# Fitting a minibinder to a Pedobacter DUF4352 protein

A phenylalanine sits on a strand of this target, offering a greasy ring in a site otherwise rich in charged and polar side chains. The target is a DUF4352 domain-containing protein from Pedobacter, and its designed partner was a 66-residue minibinder with three helices.

Target sequence: MNKQFLRLSIVALGLLSFAACKNKDKKTGDAADSTLATQTTETAASTTPAPVGNEPLAYMITASPDSALLGKKSEALIKILESKGVALQDADGKSSGMQVTIKLSVTNKSTVGKEQYFTVNYSDARLQLDNNTSVAPEGGTGSSSPQPETTSEAEWTFKVPANAKPKKLSLFMDETRVAVDLRVEEKK

Starting binder: SVEDLVDSFVRRFGSEDNLELLERMFLRFYERLGPDLDYEAALALVREYHRRRMEMNAALDSGLLQ

Predicted complex (target, then binder):
């Protein structure tokens, strides 16, 4: 990985359906442990309770900049389409944090003859907090592997603990990392 | 080349945290696309990529990166 990869002549390698071949292996090899952990984190993000006697606070979240480039050839353009937060409460009605939802687009800027194939996976994203820690996404939907010259949309969710607020969204792909600043404001 | 094979793999599938699953995915990728290449050398690069990625994420999670 640290070495230069000068031979990119196999442009079509990424196209040839590796995902199709591994569907049965994934279920056979590690379905019990890996599937439970992954699915539980994604599913748990959607369990925000209905408020009892109080409306949850909503947060406006603004990304700056609202776009970034990823990849060693800057082939992935990320745009933050929407960022928002909803306050969470525990069973006693006390704040238990915030559910953050980031909607984004991924554009594959590579062109015919110079195709690049990649995934900007939510599992490598981090929401950096103002307490100098970060959280991984609880889940993601949509697509982050657009074909060359196309754009796809994805939605990622994070759970932020009660005593912290989001500060930066960190994205990673192909040994490149970028962060965008987030400003959080309570909606009144 | 071994490096090109590994680069193609990790760009699409390198986000898997479970090393055993990642290695099985790589074996399938290797068998399809690079069976004449040095498998052990390629696998070592995949493992190193995974190690660096896990270390970076742990540092972010714990606040050691600025």
């Amino acid at each position: 990985m640290n070495k230069q990869f000068l031979r990119l002549s196999i442009v079509a390698l990424g196209l040839l359906s590796f995902a199709a071949c591994k569907n049965k292996d994934k279920k056979t090899g590690d379905a019990a442990d890996s599937t439970l952990a992954t699915q539980t984190t994604e599913t748990a993000a959607s369990t925000t309770p209905a408020p009892v006697g109080n409306e949850p606070l909503a947060y406006m979240i603004t990304a700056s900049p609202d776009s970034a480039l990823l990849g060693k050839k800057s082939e992935a353009l990320i745009k933050i389409l929407e960022s928002k937060g909803v306050a969470l409460q525990d069973a006693d009605g006390k704040s238990s944090g915030m559910q953050v939802t980031i909607k984004l687009s991924v554009t594959n800027k590579s062109t015919v003859g110079k195709e690049q194939y990649f995934t900007v996976n939510y599992s490598d994203a981090r929401l950096q907090l103002d307490n100098n820690t970060s959280v991984a996404p609880e889940g993601g939907t949509g697509s982050s592997s657009p074909q060359p010259e196309t754009t796809s949309e994805a939605e990622w969710t994070f759970k932020v603990p009660a005593n912290a607020k989001p500060k930066k969204l960190s994205l990673f792909m192909d040994e490149t990392r970028v962060a965008v600043d987030l400003r959080v404001e309570e909606k009144k | 080349s071994v490096e090109d094979l590994v680069d193609s793999f990790v760009r699409r599938f390198g986000s898997e945290d479970n090393l055993e699953l990642l290695e099985r995915m790589f074996l399938r990728f290797y068998e399809r696309l690079g069976p004449d290449l040095d498998y052990e050398a390629a696998l070592a690069l995949v493992r190193e990529y995974h190690r660096r990625r896990m270390e970076m994420n742990a540092a972010l999670d714990s606040g050691l990166l600025q």

That phenylalanine, Phe172, lay against Met56 in the binder's third helix, which also formed salt bridges with the target's Asp124, Arg126 and Glu175. The first helix met the target loop around Tyr117 and Thr119.

All structures and effects described here were computed, not measured by experiment. Each mutant was compared with its parent, the best design up to that point.

## Glu16Tyr + Arg53Gln

The binder's Glu16, in a loop, had no regular partner on the target, while Arg53 in helix 3 formed a salt bridge with target Asp124. Together, the changes made predicted binding much weaker, and the mutant could not be placed reliably on the target. Losing the salt bridge is a plausible cause, although the tyrosine may share the blame. Neither change was kept.

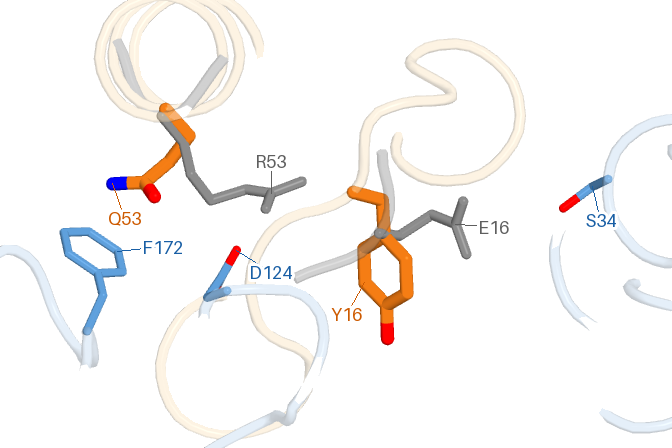
Glu16Tyr + Arg53Gln laid onto the parent's pose, with old side chains in gray, new ones in orange, and target Ser34, Asp124 and Phe172 in blue. Dashes in these pictures mark polar contacts in a single prediction; the text goes by what most predictions agree on, which may be fewer bonds.

## Asn57Thr

Asn57, in the binder's third helix, rested against target Arg126. Threonine in this part of the binding region had an essentially neutral influence on predicted binding and was not adopted. The binder shifted, but Thr57 still met Arg126, suggesting that one small polar residue served about as well as another.

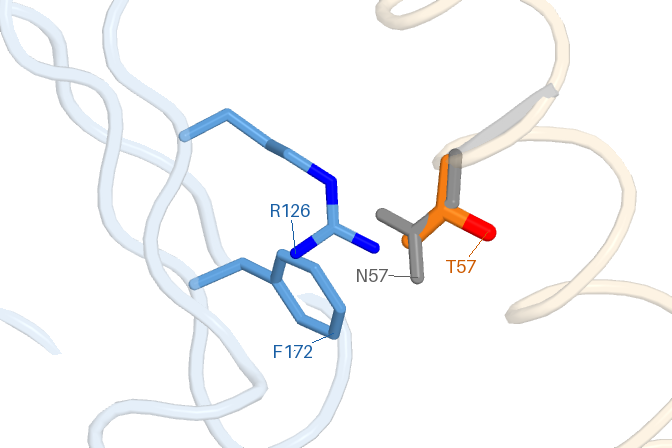
Asn57Thr in the mutant's pose, with target Arg126 and Phe172.

## Asn57Arg

The same binder asparagine, lying against target Arg126, next became arginine. This mutant is worth a look because it impaired predicted binding. No dependable bound arrangement emerged, perhaps because the new positive charge repelled Arg126. The parent stayed.

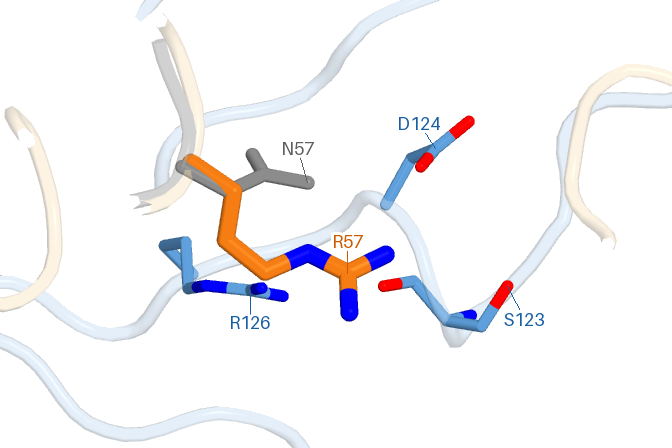
Asn57Arg laid onto the parent's pose, with target Ser123, Asp124 and Arg126.

## Ser62Thr

Ser62, at the end of the binder's third helix, only grazed target Asn132. The predicted binding verdict for Ser62Thr was steady. Threonine made the same glancing contact in a shifted pose, so its extra methyl group apparently found little to do. Serine was retained.

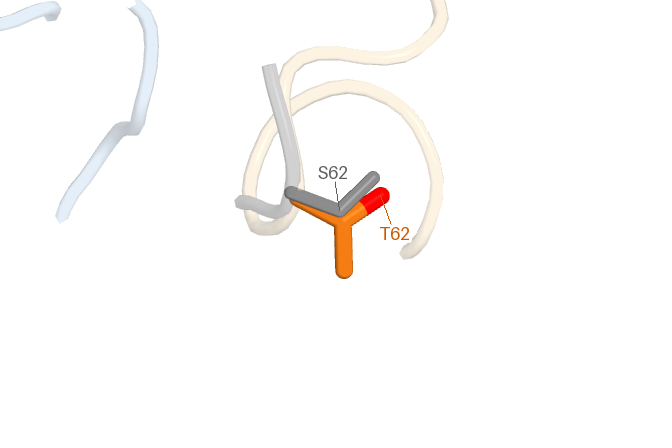
Ser62Thr, with no target residue near enough to be drawn.

## Arg24Leu + Asp61Glu

The binder's Arg24, in helix 2, made no lasting target contact. Asp61, in helix 3, formed a salt bridge with target Arg126 and a backbone-to-backbone hydrogen bond with target Ser134. The pair made computed binding far weaker, left no trustworthy pose and was discarded. Glutamate keeps the charge but is one carbon longer, which may have spoiled the fit, though an effect of Arg24Leu cannot be excluded.

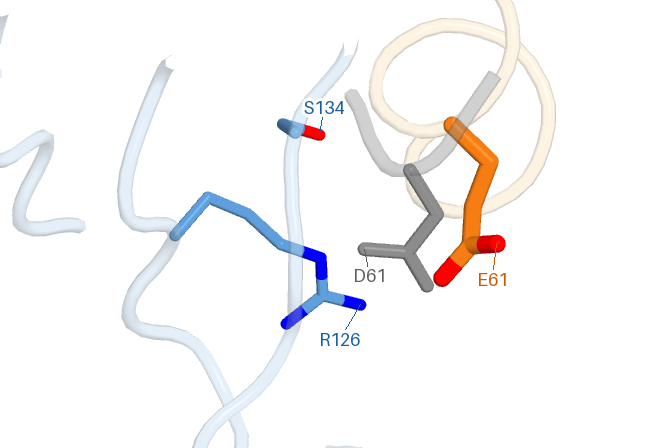
Asp61Glu with target Arg126 and Ser134.

## Arg28Trp

Arg28, also in the binder's second helix, had no consistent contact with the target. Tryptophan here neither favored nor disfavored modelled binding to any clear degree, and it was not kept. The pose moved and the ring met target Ile10, in the hydrophobic stretch near the N-terminus, but that contact brought no evident benefit.

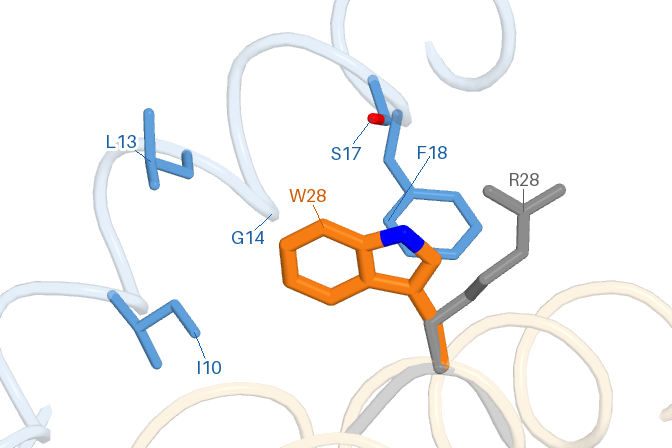
Arg28Trp in the mutant's pose, with target Ile10, Leu13, Gly14, Ser17 and Phe18.

## Phe29Met

The neighboring binder residue, Phe29, likewise lacked a steady target partner. Exchanging its ring for a flexible methionine hardly moved predicted binding. Although the pose shifted, Met29 found no partner either, which fits a position with little part in the interface. The parent was unchanged.

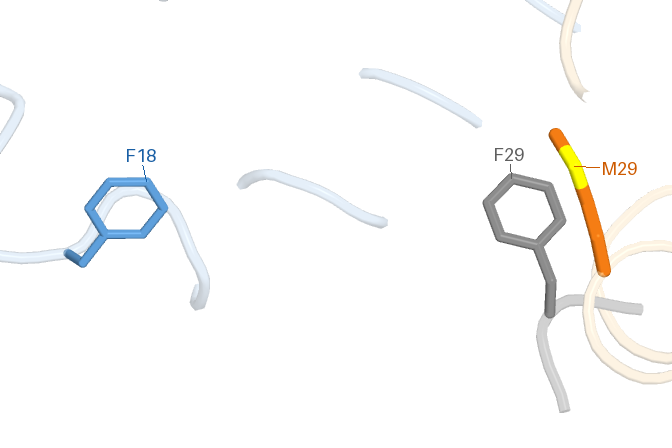
Phe29Met with target Phe18.

## Arg12Lys + Gly63Ser

Arg12, in the binder's first helix, leaned on target Tyr117 and made a backbone hydrogen bond to target Thr119. Gly63, in the binder's tail, brushed target Asn132 and Thr133. The computed verdict was much worse binding, with no reliable pose, and both changes were dropped. Glycine can adopt backbone shapes that are awkward for serine, but this pair alone could not show which change mattered.

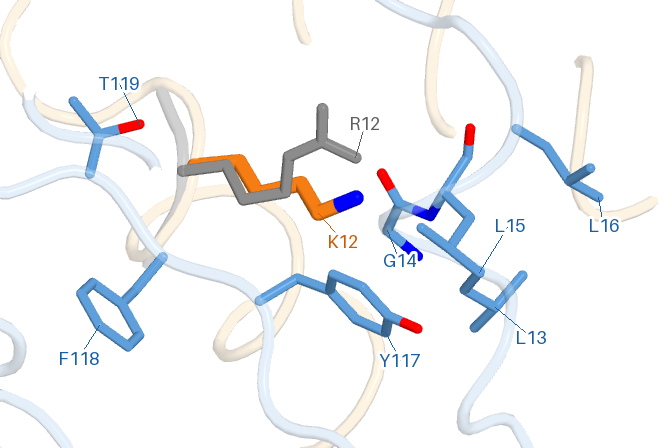
Arg12Lys laid onto the parent's pose, with target Leu13, Gly14, Leu15, Leu16, Tyr117, Phe118 and Thr119.

## Asn57Trp

The binder's Asn57, whose only steady partner was target Arg126, was now replaced by tryptophan. Asn57Trp made predicted binding stronger, and this mutant became the parent.

The ring spread across target Asp124, Ala125, Arg126 and Phe172. As the binder resettled, its Asp7 gained a salt bridge with target Lys72, while its Arg11 reached target Phe118 and lost a salt bridge with target Asp174. A broad, uncharged ring probably covered surface that asparagine and threonine were too small to reach, without the repulsion expected from arginine.

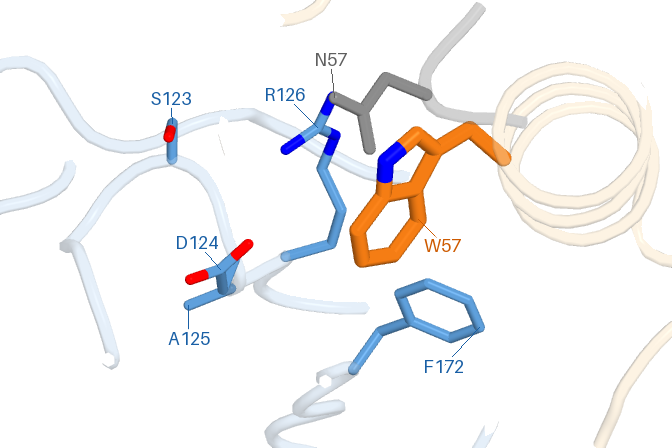
Asn57Trp with target Ser123, Asp124, Ala125, Arg126 and Phe172.

## Leu21Glu + Leu60Val

The binder's Leu21, in helix 2, had no stable target contact, whereas Leu60 in helix 3 lay against target Arg126 and Gln128. The combination favored predicted binding, and both changes were carried forward.

Val60 kept the same partners, and Glu21 gained none. In the adjusted pose, binder Trp57 reached target Ser170, and binder Leu65 made a backbone hydrogen bond to target Gln128. The shorter valine may have let the helix settle closer, but neither change was tested alone.

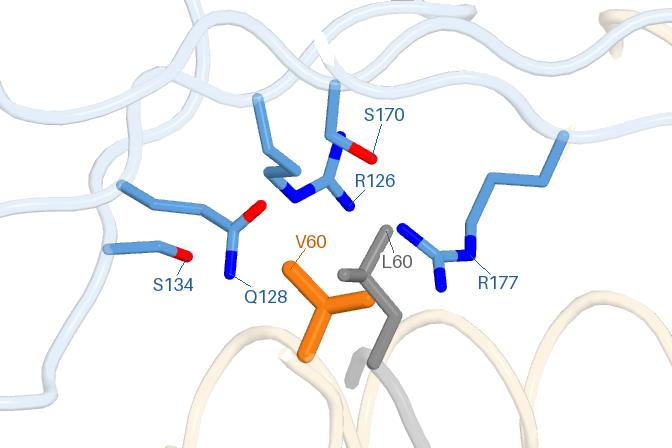
Leu60Val with target Arg126, Gln128, Ser134, Ser170 and Arg177.

## Asp61Ile

In this parent, binder Asp61 held a salt bridge with target Arg126 and a hydrogen bond to target Ser134. Asp61Ile deserves attention because it severely impaired predicted binding. The mutant had no convincing pose and was rejected. Isoleucine's side chain offers neither charge nor hydrogen bonding, so the loss of those polar links is the likely reason. The earlier glutamate mutant hints that length matters too.

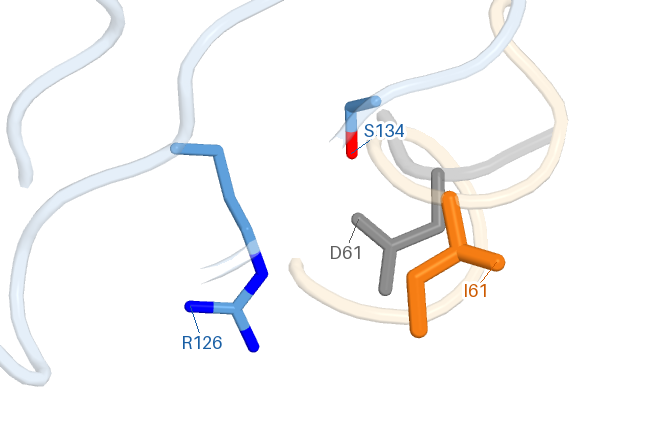
Asp61Ile laid onto the parent's pose, with target Arg126 and Ser134.

## Val10Pro

Val10, in the binder's first helix, made only faint contact with target Asp174. The modelled verdict for proline was worse binding, so valine stayed. Pro10 kept that faint contact, but the pose shifted and binder Asp7 lost its salt bridge with target Lys72. Proline lacks the backbone hydrogen that a helix relies on, and it probably distorted this one.

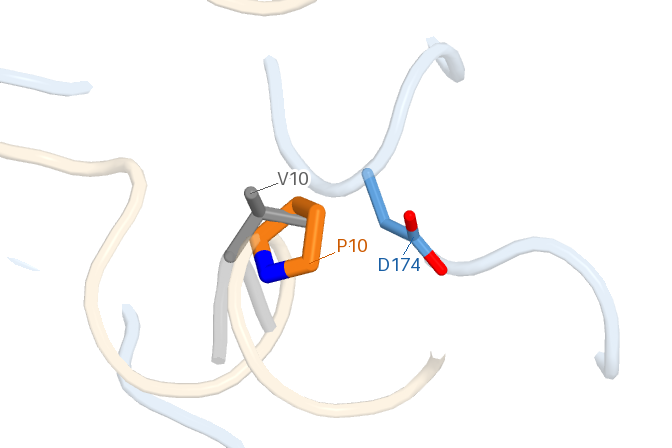
Val10Pro in the mutant's pose, with target Asp174.

## Arg12Leu + Trp57Glu

Binder Arg12 contacted target Tyr117 and Thr119, while binder Trp57 covered target Asp124, Ala125, Arg126, Ser170 and Phe172. Changing both made predicted binding far weaker, with no credible pose, and the parent stood. Glutamate would remove the broad ring and put a negative charge near target Asp124. That could explain the decline, although Arg12Leu may have contributed.

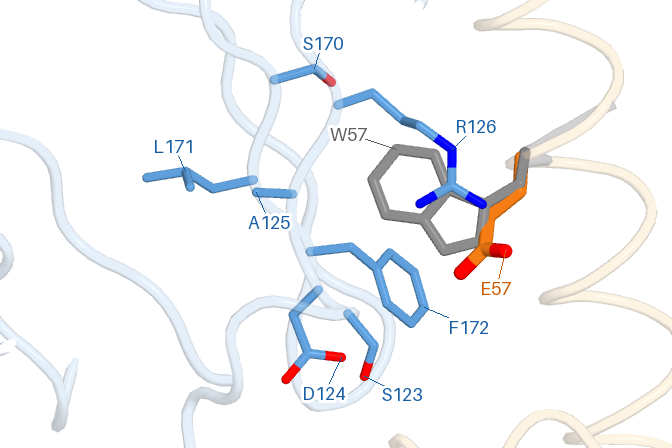
Trp57Glu laid onto the parent's pose, with target residues including Asp124, Arg126, Ser170 and Phe172.

## Arg12Lys

This time binder Arg12, the partner of target Tyr117 and Thr119, became lysine on its own. Though within the binding region, the change was about neutral for predicted binding and was not adopted. The pose shifted, yet lysine preserved both the packing and the backbone hydrogen bond. This points toward Gly63Ser as the trouble in Arg12Lys + Gly63Ser, with the caveat that the parents differed.

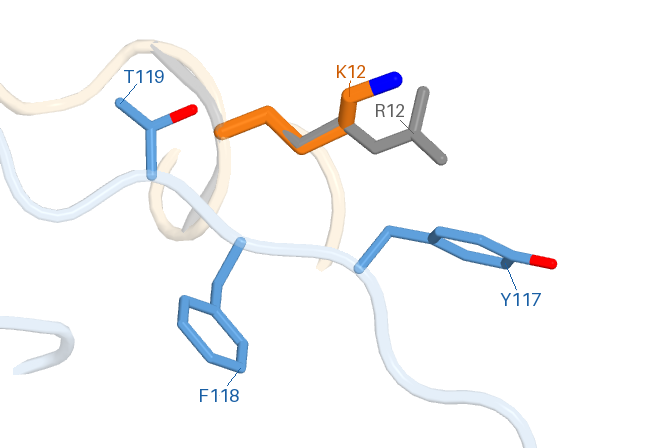
Arg12Lys in the mutant's pose, with target Tyr117, Phe118 and Thr119.

## Leu27Glu

Leu27, in the binder's second helix, had no persistent target contact. Leu27Glu merits a look because it improved computed binding, giving a new parent. Glu27 did not engage the target either, though the pose moved and binder Leu33 met target Ile10. The contacts do not really explain the gain, since reaching Ile10 had not helped Arg28Trp.

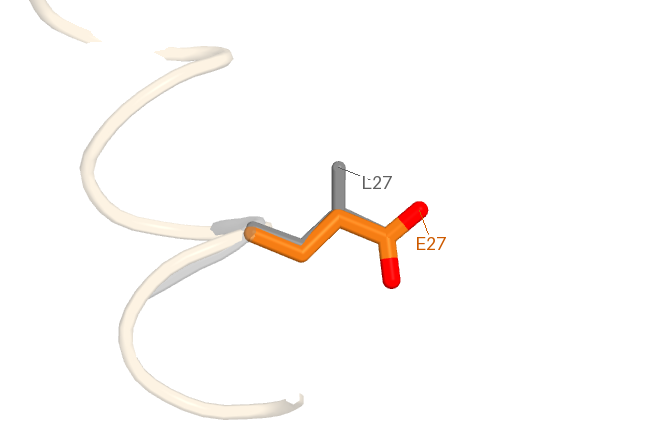
Leu27Glu in the mutant's pose, with no target residue near enough to be drawn.

## Met25Arg + Tyr49Phe

The binder's Met25, in helix 2, lacked a regular target partner, and Tyr49 in helix 3 rested on target Phe172 and Glu175. The predicted binding verdict was an improvement, and both changes entered the parent.

Phe49 kept those contacts, Arg25 made no steady ones, and binder Arg53 lost a hydrogen bond to the backbone of target Ser123. Removing a hydroxyl beside the target's phenylalanine may have made the ring easier to bury, but the credit cannot be divided between the changes.

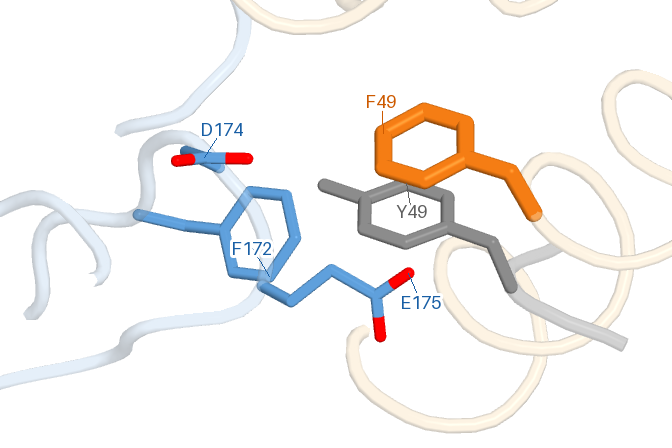
Tyr49Phe with target Phe172, Asp174 and Glu175.

## Leu65Arg

Leu65, in the binder's tail, lay against target Arg177 and made a backbone hydrogen bond to target Gln128. Leu65Arg made predicted binding much weaker and was discarded.

Arg65 kept both contacts but brought its positive charge close to Arg177, making repulsion the likely cause. In the shifted pose, the binder's first helix also lost packing against target Phe118 and Asp174. A new salt bridge from binder Asp17 to target Arg126 evidently did not compensate.

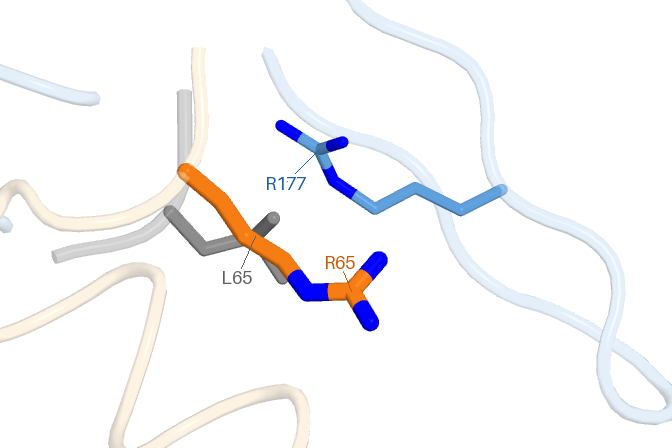
Leu65Arg with target Arg177.

## What this target wants from a binder

The best design carried Leu21Glu + Met25Arg + Leu27Glu + Tyr49Phe + Asn57Trp + Leu60Val. It was predicted to bind far better than the starting binder, with a confidently modelled interface.

Final binder: SVEDLVDSFVRRFGSEDNLEELERRFERFYERLGPDLDYEAALALVREFHRRRMEMWAAVDSGLLQ

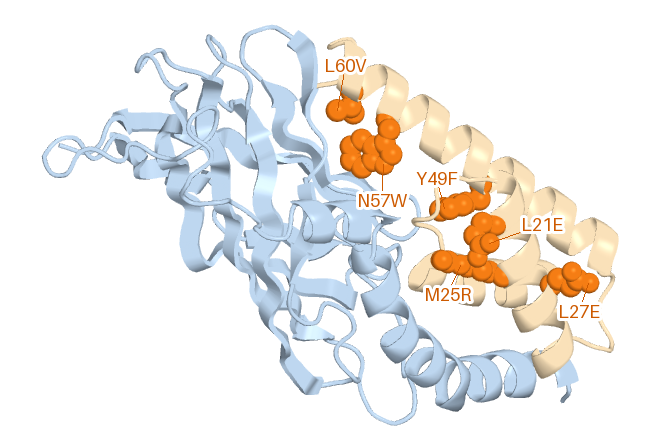
The final complex, with the target in pale blue, the binder in pale orange and side chains that differ from the start as orange spheres.

The predictions favor a third helix that lays hydrophobic side chains across the target's strands. The clearest preference is tryptophan at binder position 57, spanning target Arg126 and Phe172. Binder Phe49, Met56 and Val60 extend that surface, though none was tested alone. Around it, the models pair opposite charges: binder Asp61 with target Arg126, binder Arg53 with target Asp124, and binder Arg52 with target Glu175.

In the first helix, the favored design uses Asp7 and Arg11 to reach target Lys72 and Glu75, and either arginine or lysine can serve at binder position 12. In the binder's tail, the predictions support an uncharged Leu65 and probably Gly63. Replacing hydrophobic residues with charged ones at binder positions 21, 25 and 27 accompanied predicted gains, for reasons the contacts leave open.

The predictions argue against proline in the first helix, a hydrophobic replacement for binder Asp61, and positive charge at binder positions 57 and 65, where it would face the target's own arginines.